# Reshaping a nanobody against a Periconia EthD protein

The starting design was a nanobody of 112 residues, modelled against an EthD domain-containing protein from Periconia. The target sequence may be just one domain of that protein.

Target: MSSSPTTPGLIITLLVKRKPNLTFNETYLHETHIPLVEKHWGPHGLINRTAARVLDETSEYAYSITMTWDSEEAWMKAAQDEEGMRSVREDVGGVTDGEVILIIGKVL

Starting nanobody: EVQLVESGGGLVQAGGSLRLSCVASGIDVRYHQLAWYRQPPGNERDWVATILDDKTEYADSVKGRFTVSRDNAKNTLYLQMNSLEPEDTATYYCWDVLTDIWGQGTLVTVSS

Structure prediction before any mutation:
Amino acid sequence: MSSSPTTPGLIITLLVKRKPNLTFNETYLHETHIPLVEKHWGPHGLINRTAARVLDETSEYAYSITMTWDSEEAWMKAAQDEEGMRSVREDVGGVTDGEVILIIGKVL
Amino acid sequence: EVQLVESGGGLVQAGGSLRLSCVASGIDVRYHQLAWYRQPPGNERDWVATILDDKTEYADSVKGRFTVSRDNAKNTLYLQMNSLEPEDTATYYCWDVLTDIWGQGTLVTVSS
């Protein structure tokens, strides 16, 4: 199989802050939230998304979600759809009750 | 506390120019994705322009007339509006994508 024809240009990292009794619902993430994200952002160049549990229990963050995008321009166009952005952000409550920090990084 | 405050709106004749400012606190405008939106009277809020890193994007209706920029030292986002048309009449808002914080808006009225 050939390598992905799309070289990612942008990485978005979501960090879920640790707190007492934090919830993180993997079933909801995979069965509901990811399909919603794909509906809104798949057409705009979202390549991959990967969720991980932070192994260092002393870290301020408990989970990370990494999303890779074709380019900065692709993400900028996806994000300009305020309704799509709001829909995805509002649905995060079904995944976790923690505070989520969004970090945008340009691929080096 | 994150806060965005727009200013620079006012009454201007068609063909004129205005520069809008969005002063930020609690964030560093250098590292955030920031956008301008506008809401014409009685209508829905429409996207105008976005800046992220060294990239800018514009709605087709404003391309060539509007320019978004940043002054990192003043922690301020700008919208330079030239060749204004009556259809540009709206309340203009700035939005920080990362924090989902909106400003309170500044009114631009373009008279014919």
């Amino acid at each position: 199989m050939s390598s992905s024809p799309t070289t990612p240009g942008l990485i978005i990292t979501l960090l879920v802050k640790r707190k007492p009794n934090l919830t993180f619902n993997e079933t909801y993430l995979h069965e509901t939230h990811i399909p919603l994200v794909e509906k809104h952002w798949g057409p705009h160049g979202l390549i991959n998304r990967t969720a991980a549990r932070v192994l260092d229990e002393t870290s301020e963050y408990a989970y990370s979600i990494t999303m890779t995008w074709d380019s900065e321009e692709a993400w900028m166009k996806a994000a300009q759809d305020e309704e799509g952005m709001r829909s995805v952000r509002e649905d995060v409550g079904g995944v976790t009750d923690g505070e989520v920090i969004l970090i945008i990084g340009k691929v080096l | 506390e994150v806060q965005l405050v727009e200013s620079g709106g006012g009454l201007v004749q068609a063909g004129g120019s205005l520069r809008l400012s969005c002063v930020a606190s609690g964030i560093d405008v250098r590292y955030h994705q920031l956008a301008w939106y506008r809401q014409p009277p009685g209508n829905e809020r429409d996207w105008v322009a976005t800046i992220l890193d060294d990239k800018t994007e514009y709605a087709d209706s404003v391309k060539g007339r509007f320019t978004v920029s940043r002054d990192n030292a003043k922690n301020t986002l700008y919208l330079q509006m030239n060749s204004l048309e009556p259809e540009d009449t709206a309340t203009y808002y700035c939005w920080d994508v990362l924090t989902d914080i909106w400003g309170q808006g500044t009114l631009v009225t373009v008279s014919s």

Residues are numbered sequentially along each chain, without an antibody numbering scheme. The nanobody sat against a helical stretch of the target, from Glu72 to Arg89, and the strand residues Leu102, Ile104 and Lys106. Its CDR2 loop gathered around the target's Met76, CDR1 reached Trp75, and CDR3 lay over Met85, Arg89 and the strand. The framework met the target's Gln80 and Glu82.

Every structure and binding outcome here was computed, and none was measured. In each round a script mutated the best design so far, called the reference, and the variant was compared with it.

## Round 1

The nanobody took two mutations, aspartate 53 to glycine and aspartate 100 to glutamate. Asp53 had formed a salt bridge with the target's Lys106 while sitting near the like-charged Glu72. Asp100 had lain against the target's Arg89 and paired with its charge.

The double change was predicted to hurt binding badly, and no reliable pose emerged. Glycine removes a charge and loosens the backbone, while glutamate holds its charge farther out. Either could have upset a salt bridge.

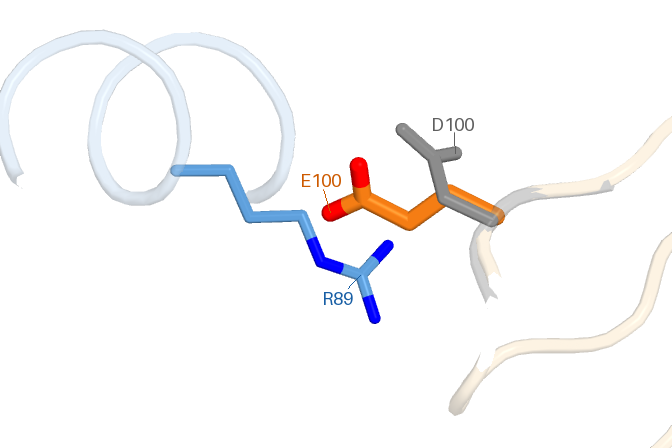
Aspartate 100 to glutamate by the target's Arg89, overlaid on the earlier pose, with the old side chain gray, the new one orange and the target blue. In every panel, a dashed line is a polar contact in that particular model; some don't hold up in repeat predictions, and the text doesn't count them.

## Round 2

Threonine 50 to leucine altered a CDR2 residue that rested on the target's Met76.

Against the reference, predicted binding was much weaker, and the model could not place the variant with confidence. Leucine usually suits a methionine neighbor, so the trouble may have been too little room for it.

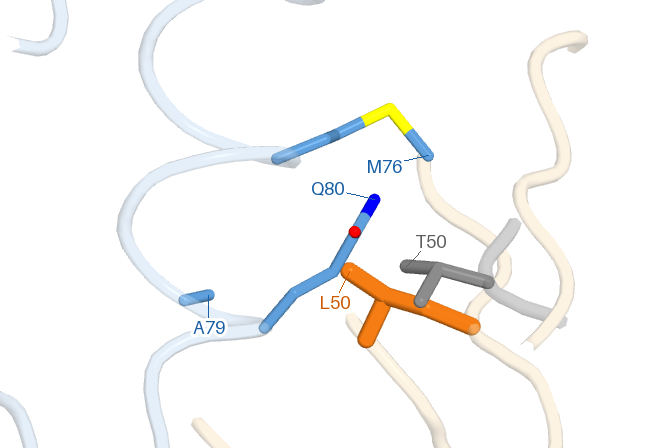
Threonine 50 to leucine, with the target's Met76, Ala79 and Gln80.

## Round 3

Glutamine 33 to methionine came with tryptophan 95 to aspartate. The nanobody's Gln33 had touched and hydrogen-bonded to the target's Trp75, and its Trp95 had covered the target's Met85.

Binding was evaluated for the pair and was predicted to suffer greatly, leaving the pose uncertain. Methionine is a poor hydrogen-bonding partner, and aspartate puts a small charged group where a broad ring had been. Both are plausible costs, though this round could not separate them.

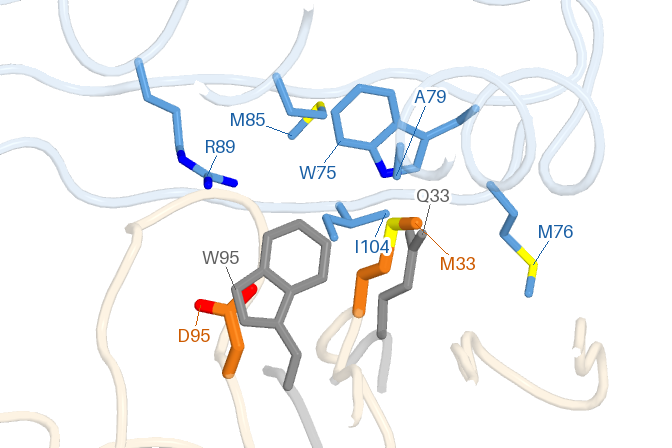
Glutamine 33 to methionine and tryptophan 95 to aspartate, with target residues including Trp75 and Met85.

## Round 4

Glutamate 57 to tyrosine replaced another CDR2 side chain lying on the target's Met76.

The change did severe harm to predicted binding. With no dependable pose to inspect, one can only suggest that the long, rigid ring was hard to fit against the helix.

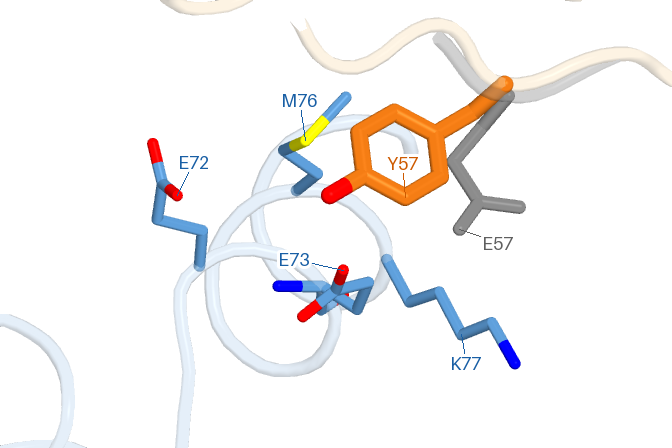
Glutamate 57 to tyrosine, overlaid on the earlier pose, with the target's Glu73, Met76 and Lys77.

## Round 5

Valine 97 to aspartate changed a CDR3 residue whose backbone hydrogen-bonded to the target's Arg89.

Next to the reference, this variant was predicted to bind far more weakly, and its placement was unresolved. An acid near arginine might seem attractive, but the target's Trp75 and Met85 are also nearby, and a charge is probably costly in such oily surroundings.

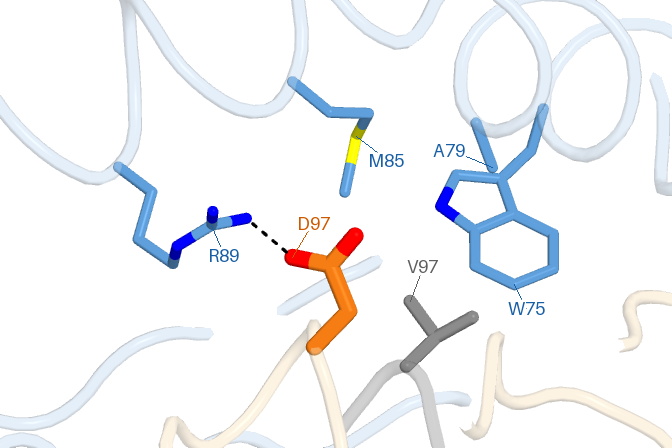
Valine 97 to aspartate, with the target's Trp75, Met85 and Arg89.

## Round 6

Aspartate 54 to tryptophan removed a CDR2 charge that sat close to the target's similarly negative Glu72.

When binding was evaluated, the prediction fell sharply and gave no trustworthy pose. Relieving repulsion should help in principle, so the starting contacts did not explain this. Tryptophan may simply have been too bulky for the loop.

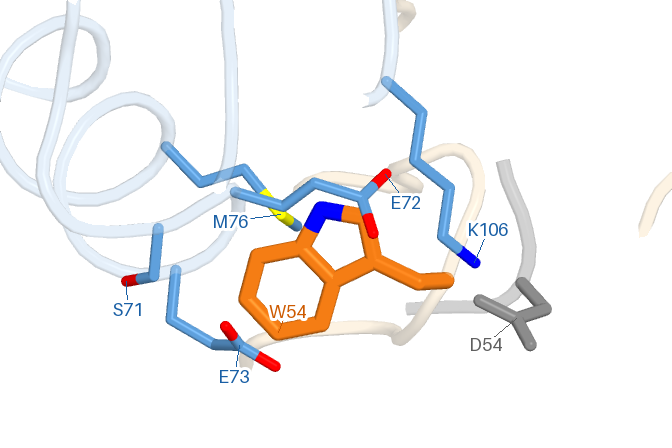
Aspartate 54 to tryptophan, overlaid on the earlier pose, with the target's Glu72, Glu73 and Lys106.

## Round 7

This round combined valine 29 to isoleucine with valine 97 to leucine. The nanobody's Val29 had no consistent contact with the target, and its Val97 had the backbone hydrogen bond to Arg89.

Together the changes helped predicted binding, and both entered the new reference. Ile29 stayed clear of the target. Leu97 kept the hydrogen bond and reached the target's Trp75, Met85 and Leu102. Better filling of that hydrophobic patch is a reasonable explanation, although neither mutation was tested alone.

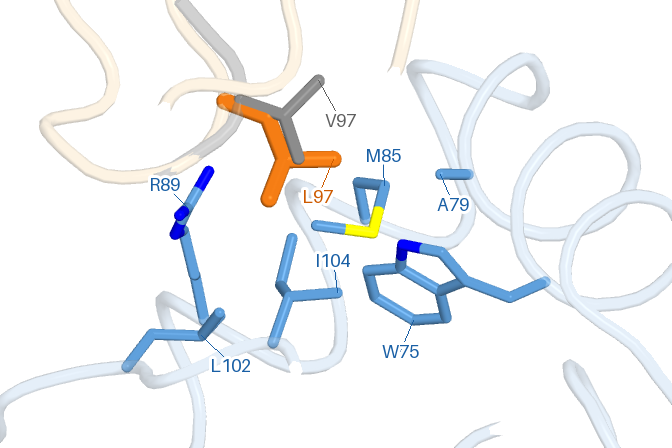
Valine 97 to leucine, with target residues including Trp75, Met85, Arg89 and Leu102.

## Round 8

Leucine 98 to glutamine altered the next CDR3 residue, which lay across the target's Leu102 and Ile104.

Compared with the reference, modelled binding was stronger, so Gln98 was carried forward. It touched the same residues, and the contacts did not account for the gain. Perhaps the position is partly exposed, letting glutamine lean on the strand while its amide stays in water.

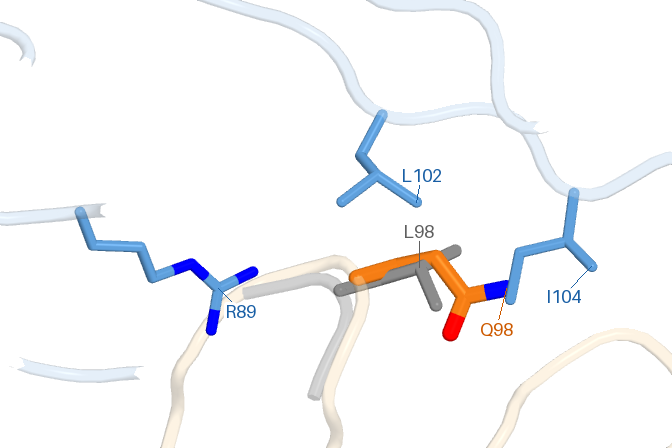
Leucine 98 to glutamine, with the target's Arg89, Leu102 and Ile104.

## Round 9

Leucine 52 to isoleucine reshaped a CDR2 side chain that contacted the target's Met76 and Ile104.

Binding was evaluated and predicted to decline, so leucine stayed. Ile52 kept those contacts and also touched the target's Glu72, which left no obvious loss to blame. Isoleucine branches closer to the backbone, and this site may be particular about shape.

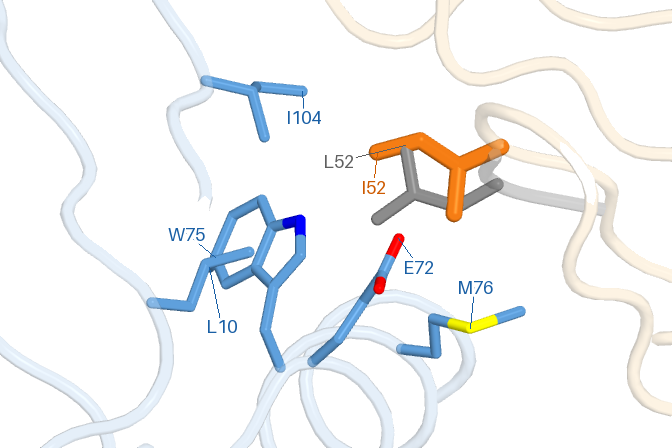
Leucine 52 to isoleucine, with the target's Glu72, Met76 and Ile104.

## Round 10

Lysine 55 to arginine was paired with threonine 56 to glycine in CDR2. In the reference, Lys55 lay along the target's Glu72 and Met76, while Thr56 only grazed Met76.

The pair hurt predicted binding. Arg55 retained the lysine's contacts and made a salt bridge to the target's Glu73. Gly56 had no lasting contact, and the nanobody's Asp54 was no longer close to Glu72. The electrostatics looked better, so added loop flexibility from glycine is one possible cause, but arginine could not be ruled out.

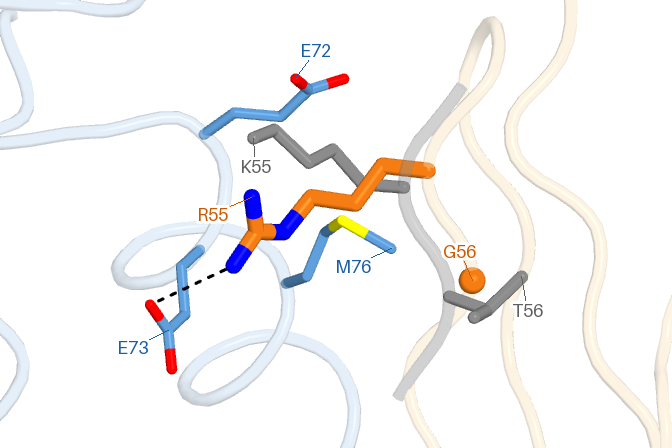
Lysine 55 to arginine and threonine 56 to glycine, with the target's Glu72, Glu73 and Met76.

## Round 11

Threonine 50 to leucine returned, now with leucine 52 to histidine. Both original nanobody residues touched the target's Met76, and Leu52 also reached Ile104.

Relative to the reference, expected binding was far weaker, with no convincing pose. Leu50 alone had been very damaging in round 2 and might explain the whole result, so this said little about histidine.

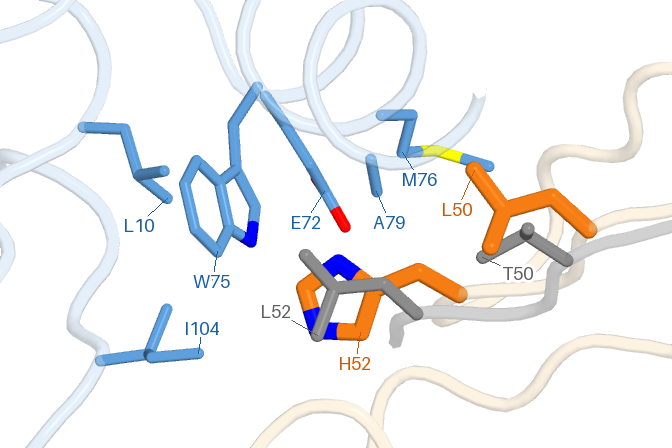
Threonine 50 to leucine and leucine 52 to histidine, with target residues including Met76 and Ile104.

## Round 12

Aspartate 53 to proline replaced the nanobody residue that rested against the target's Lys106 and formed a salt bridge with it, close to Glu72.

The evaluation predicted poorer binding. Pro53 made no stable contact with the target. Farther away, the nanobody's Tyr37 lost its hydrogen bond to the target's Gln80 backbone, and its Trp102 came off the target's Glu82. The missing salt bridge probably mattered, and proline may also have shifted how the nanobody sat.

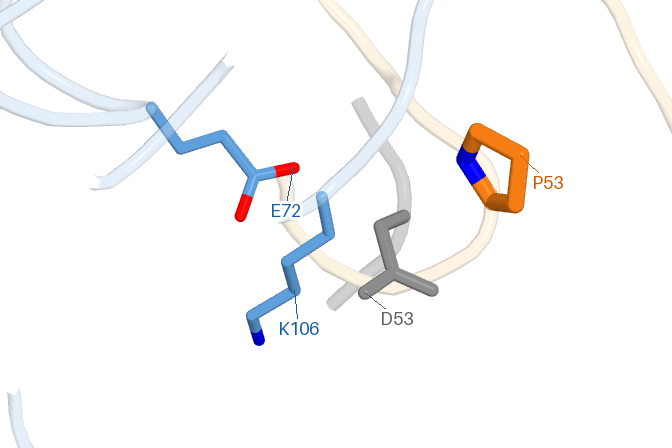
Aspartate 53 to proline, with the target's Glu72 and Lys106.

## Round 13

Aspartate 53 to isoleucine put a hydrophobic side chain in place of the same partner of the target's Lys106.

This change hurt predicted binding, and Ile53 did not engage the target. Glycine, proline and isoleucine all lack the acid, and every variant carrying one at this position had fared worse. The attraction to Lys106 seemed to outweigh any repulsion from Glu72.

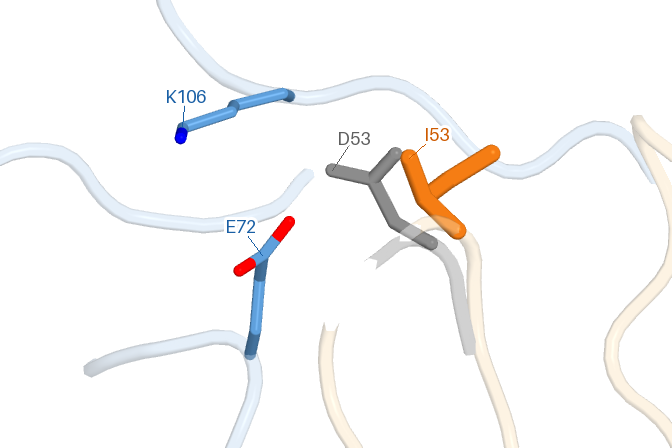
Aspartate 53 to isoleucine, with the target's Glu72 and Lys106.

## Round 14

Isoleucine 51 to methionine came with leucine 97 to glutamine. The nanobody's Ile51 just brushed the target's Met76. Its Leu97 sat against the target's Trp75 and Leu102, with the backbone bonded to Arg89.

Against the reference, computed binding was much weaker and the pose could not be settled. A polar group in the hydrophobic patch was a likely cause, though Met51 could have contributed.

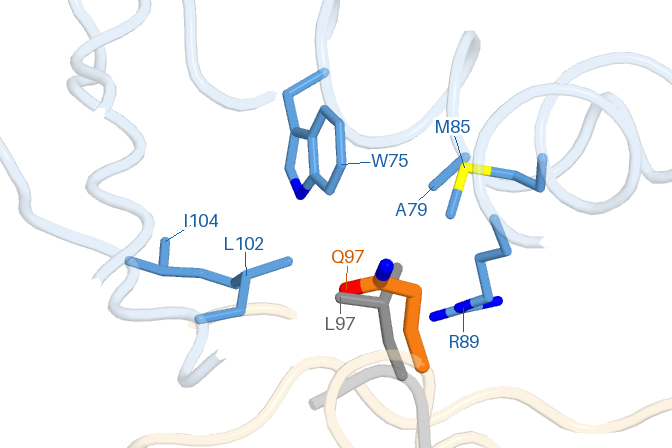
Leucine 97 to glutamine, with target residues including Trp75, Arg89 and Leu102.

## Round 15

Glutamate 57 to isoleucine revisited the CDR2 position that leaned on the target's Met76.

Binding was evaluated and predicted to improve, making this the reference. Ile57 spread across the target's Glu73, Met76 and Lys77, and the nanobody's Leu52 gained contact with Glu72. A compact hydrophobic residue can nestle against methionine and the carbon stems of charged side chains. Tyrosine had also removed the acid in round 4, so size and shape probably made the difference.

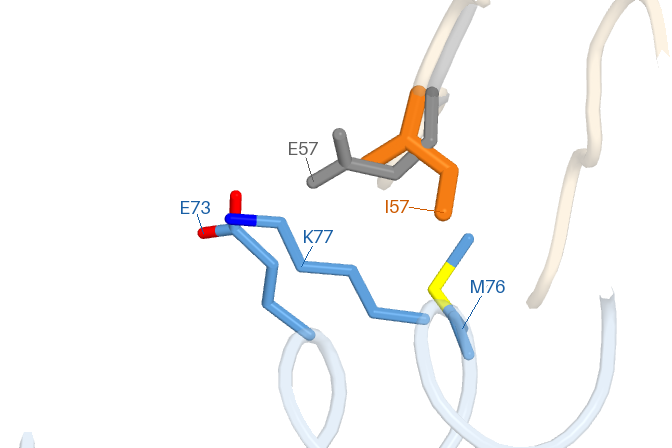
Glutamate 57 to isoleucine, with the target's Glu73, Met76 and Lys77.

## Round 16

Leucine 97 to glutamine was now made alone. The leucine still contacted the target's Trp75 and Leu102 and bonded to Arg89 through its backbone.

The change was predicted to hurt binding heavily. Gln97 kept the hydrogen bond and the Trp75 contact but lost the target's Leu102, and the nanobody's Leu52 slipped off Glu72. Together with the aspartate in round 5, this suggested that the position needs a nonpolar side chain.

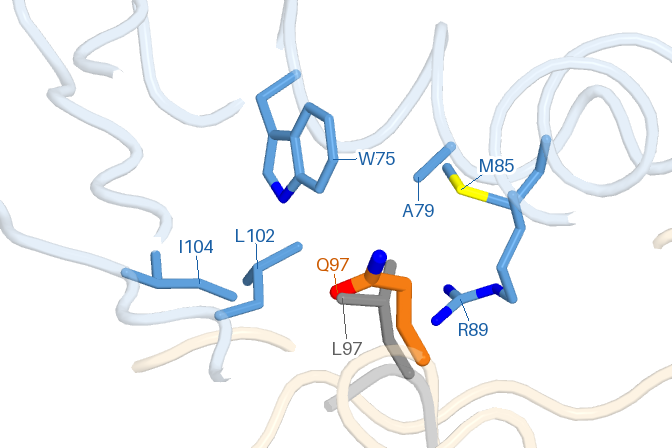
Leucine 97 to glutamine, with target residues including Trp75, Met85 and Leu102.

## Round 17

Aspartate 100 to tryptophan replaced the CDR3 residue that lay against the target's Arg89 in a salt bridge.

Compared with the reference, predicted binding was far weaker. Trp100 touched the target's Met85, Arg86 and Arg89, but the salt bridge was gone, as was the backbone bond from the nanobody's Leu97 to Arg89. Leu97 gained contact with Met85 while the nanobody's Trp95 lost it. The extra surface apparently could not repay those losses.

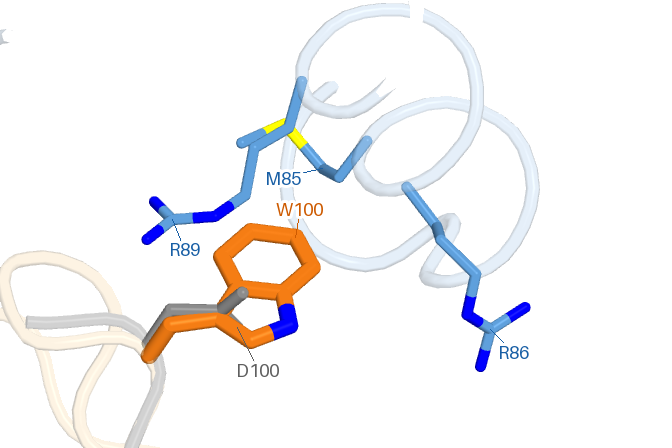
Aspartate 100 to tryptophan, with the target's Met85, Arg86 and Arg89.

## What this target wants

The best design came from round 15. It carried valine 29 to isoleucine, glutamate 57 to isoleucine, valine 97 to leucine and leucine 98 to glutamine. Its interface was modelled with confidence, and it was predicted to bind far better than the start.

Final nanobody: EVQLVESGGGLVQAGGSLRLSCVASGIDIRYHQLAWYRQPPGNERDWVATILDDKTIYADSVKGRFTVSRDNAKNTLYLQMNSLEPEDTATYYCWDLQTDIWGQGTLVTVSS

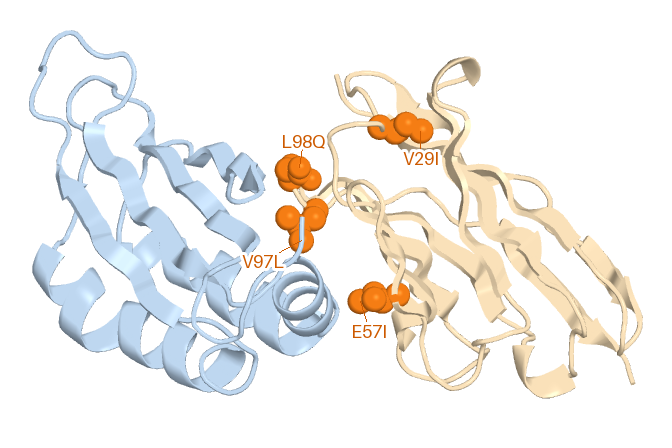
The final complex, with the target pale blue, the nanobody pale orange and the side chains that differ from the start as orange spheres.

The predictions favor closely fitted, medium-sized side chains on the target's hydrophobic surface. The nanobody's Leu97 suits the patch at the target's Trp75 and Leu102, and its Thr50, Leu52 and Ile57 suit the area around Met76. At position 98, beside the target's Ile104, glutamine is preferred to leucine.

They also favor keeping the nanobody's Asp53 opposite the target's Lys106, which Asp54 also paired with in the final model, and its Asp100 opposite Arg89. The nanobody's Gln33 on Trp75 and Trp95 on Met85 look worth preserving, though they were only changed together. The framework's Tyr37, Arg45, Trp47 and Trp102 met the target's Gln80 and Glu82 and were never mutated.

The predictions argue against a polar or charged side chain at nanobody position 97, leucine at 50, isoleucine at 52, and large rings at 54, 57 or 100. Above all, they discourage trading an existing salt bridge for hydrophobic bulk.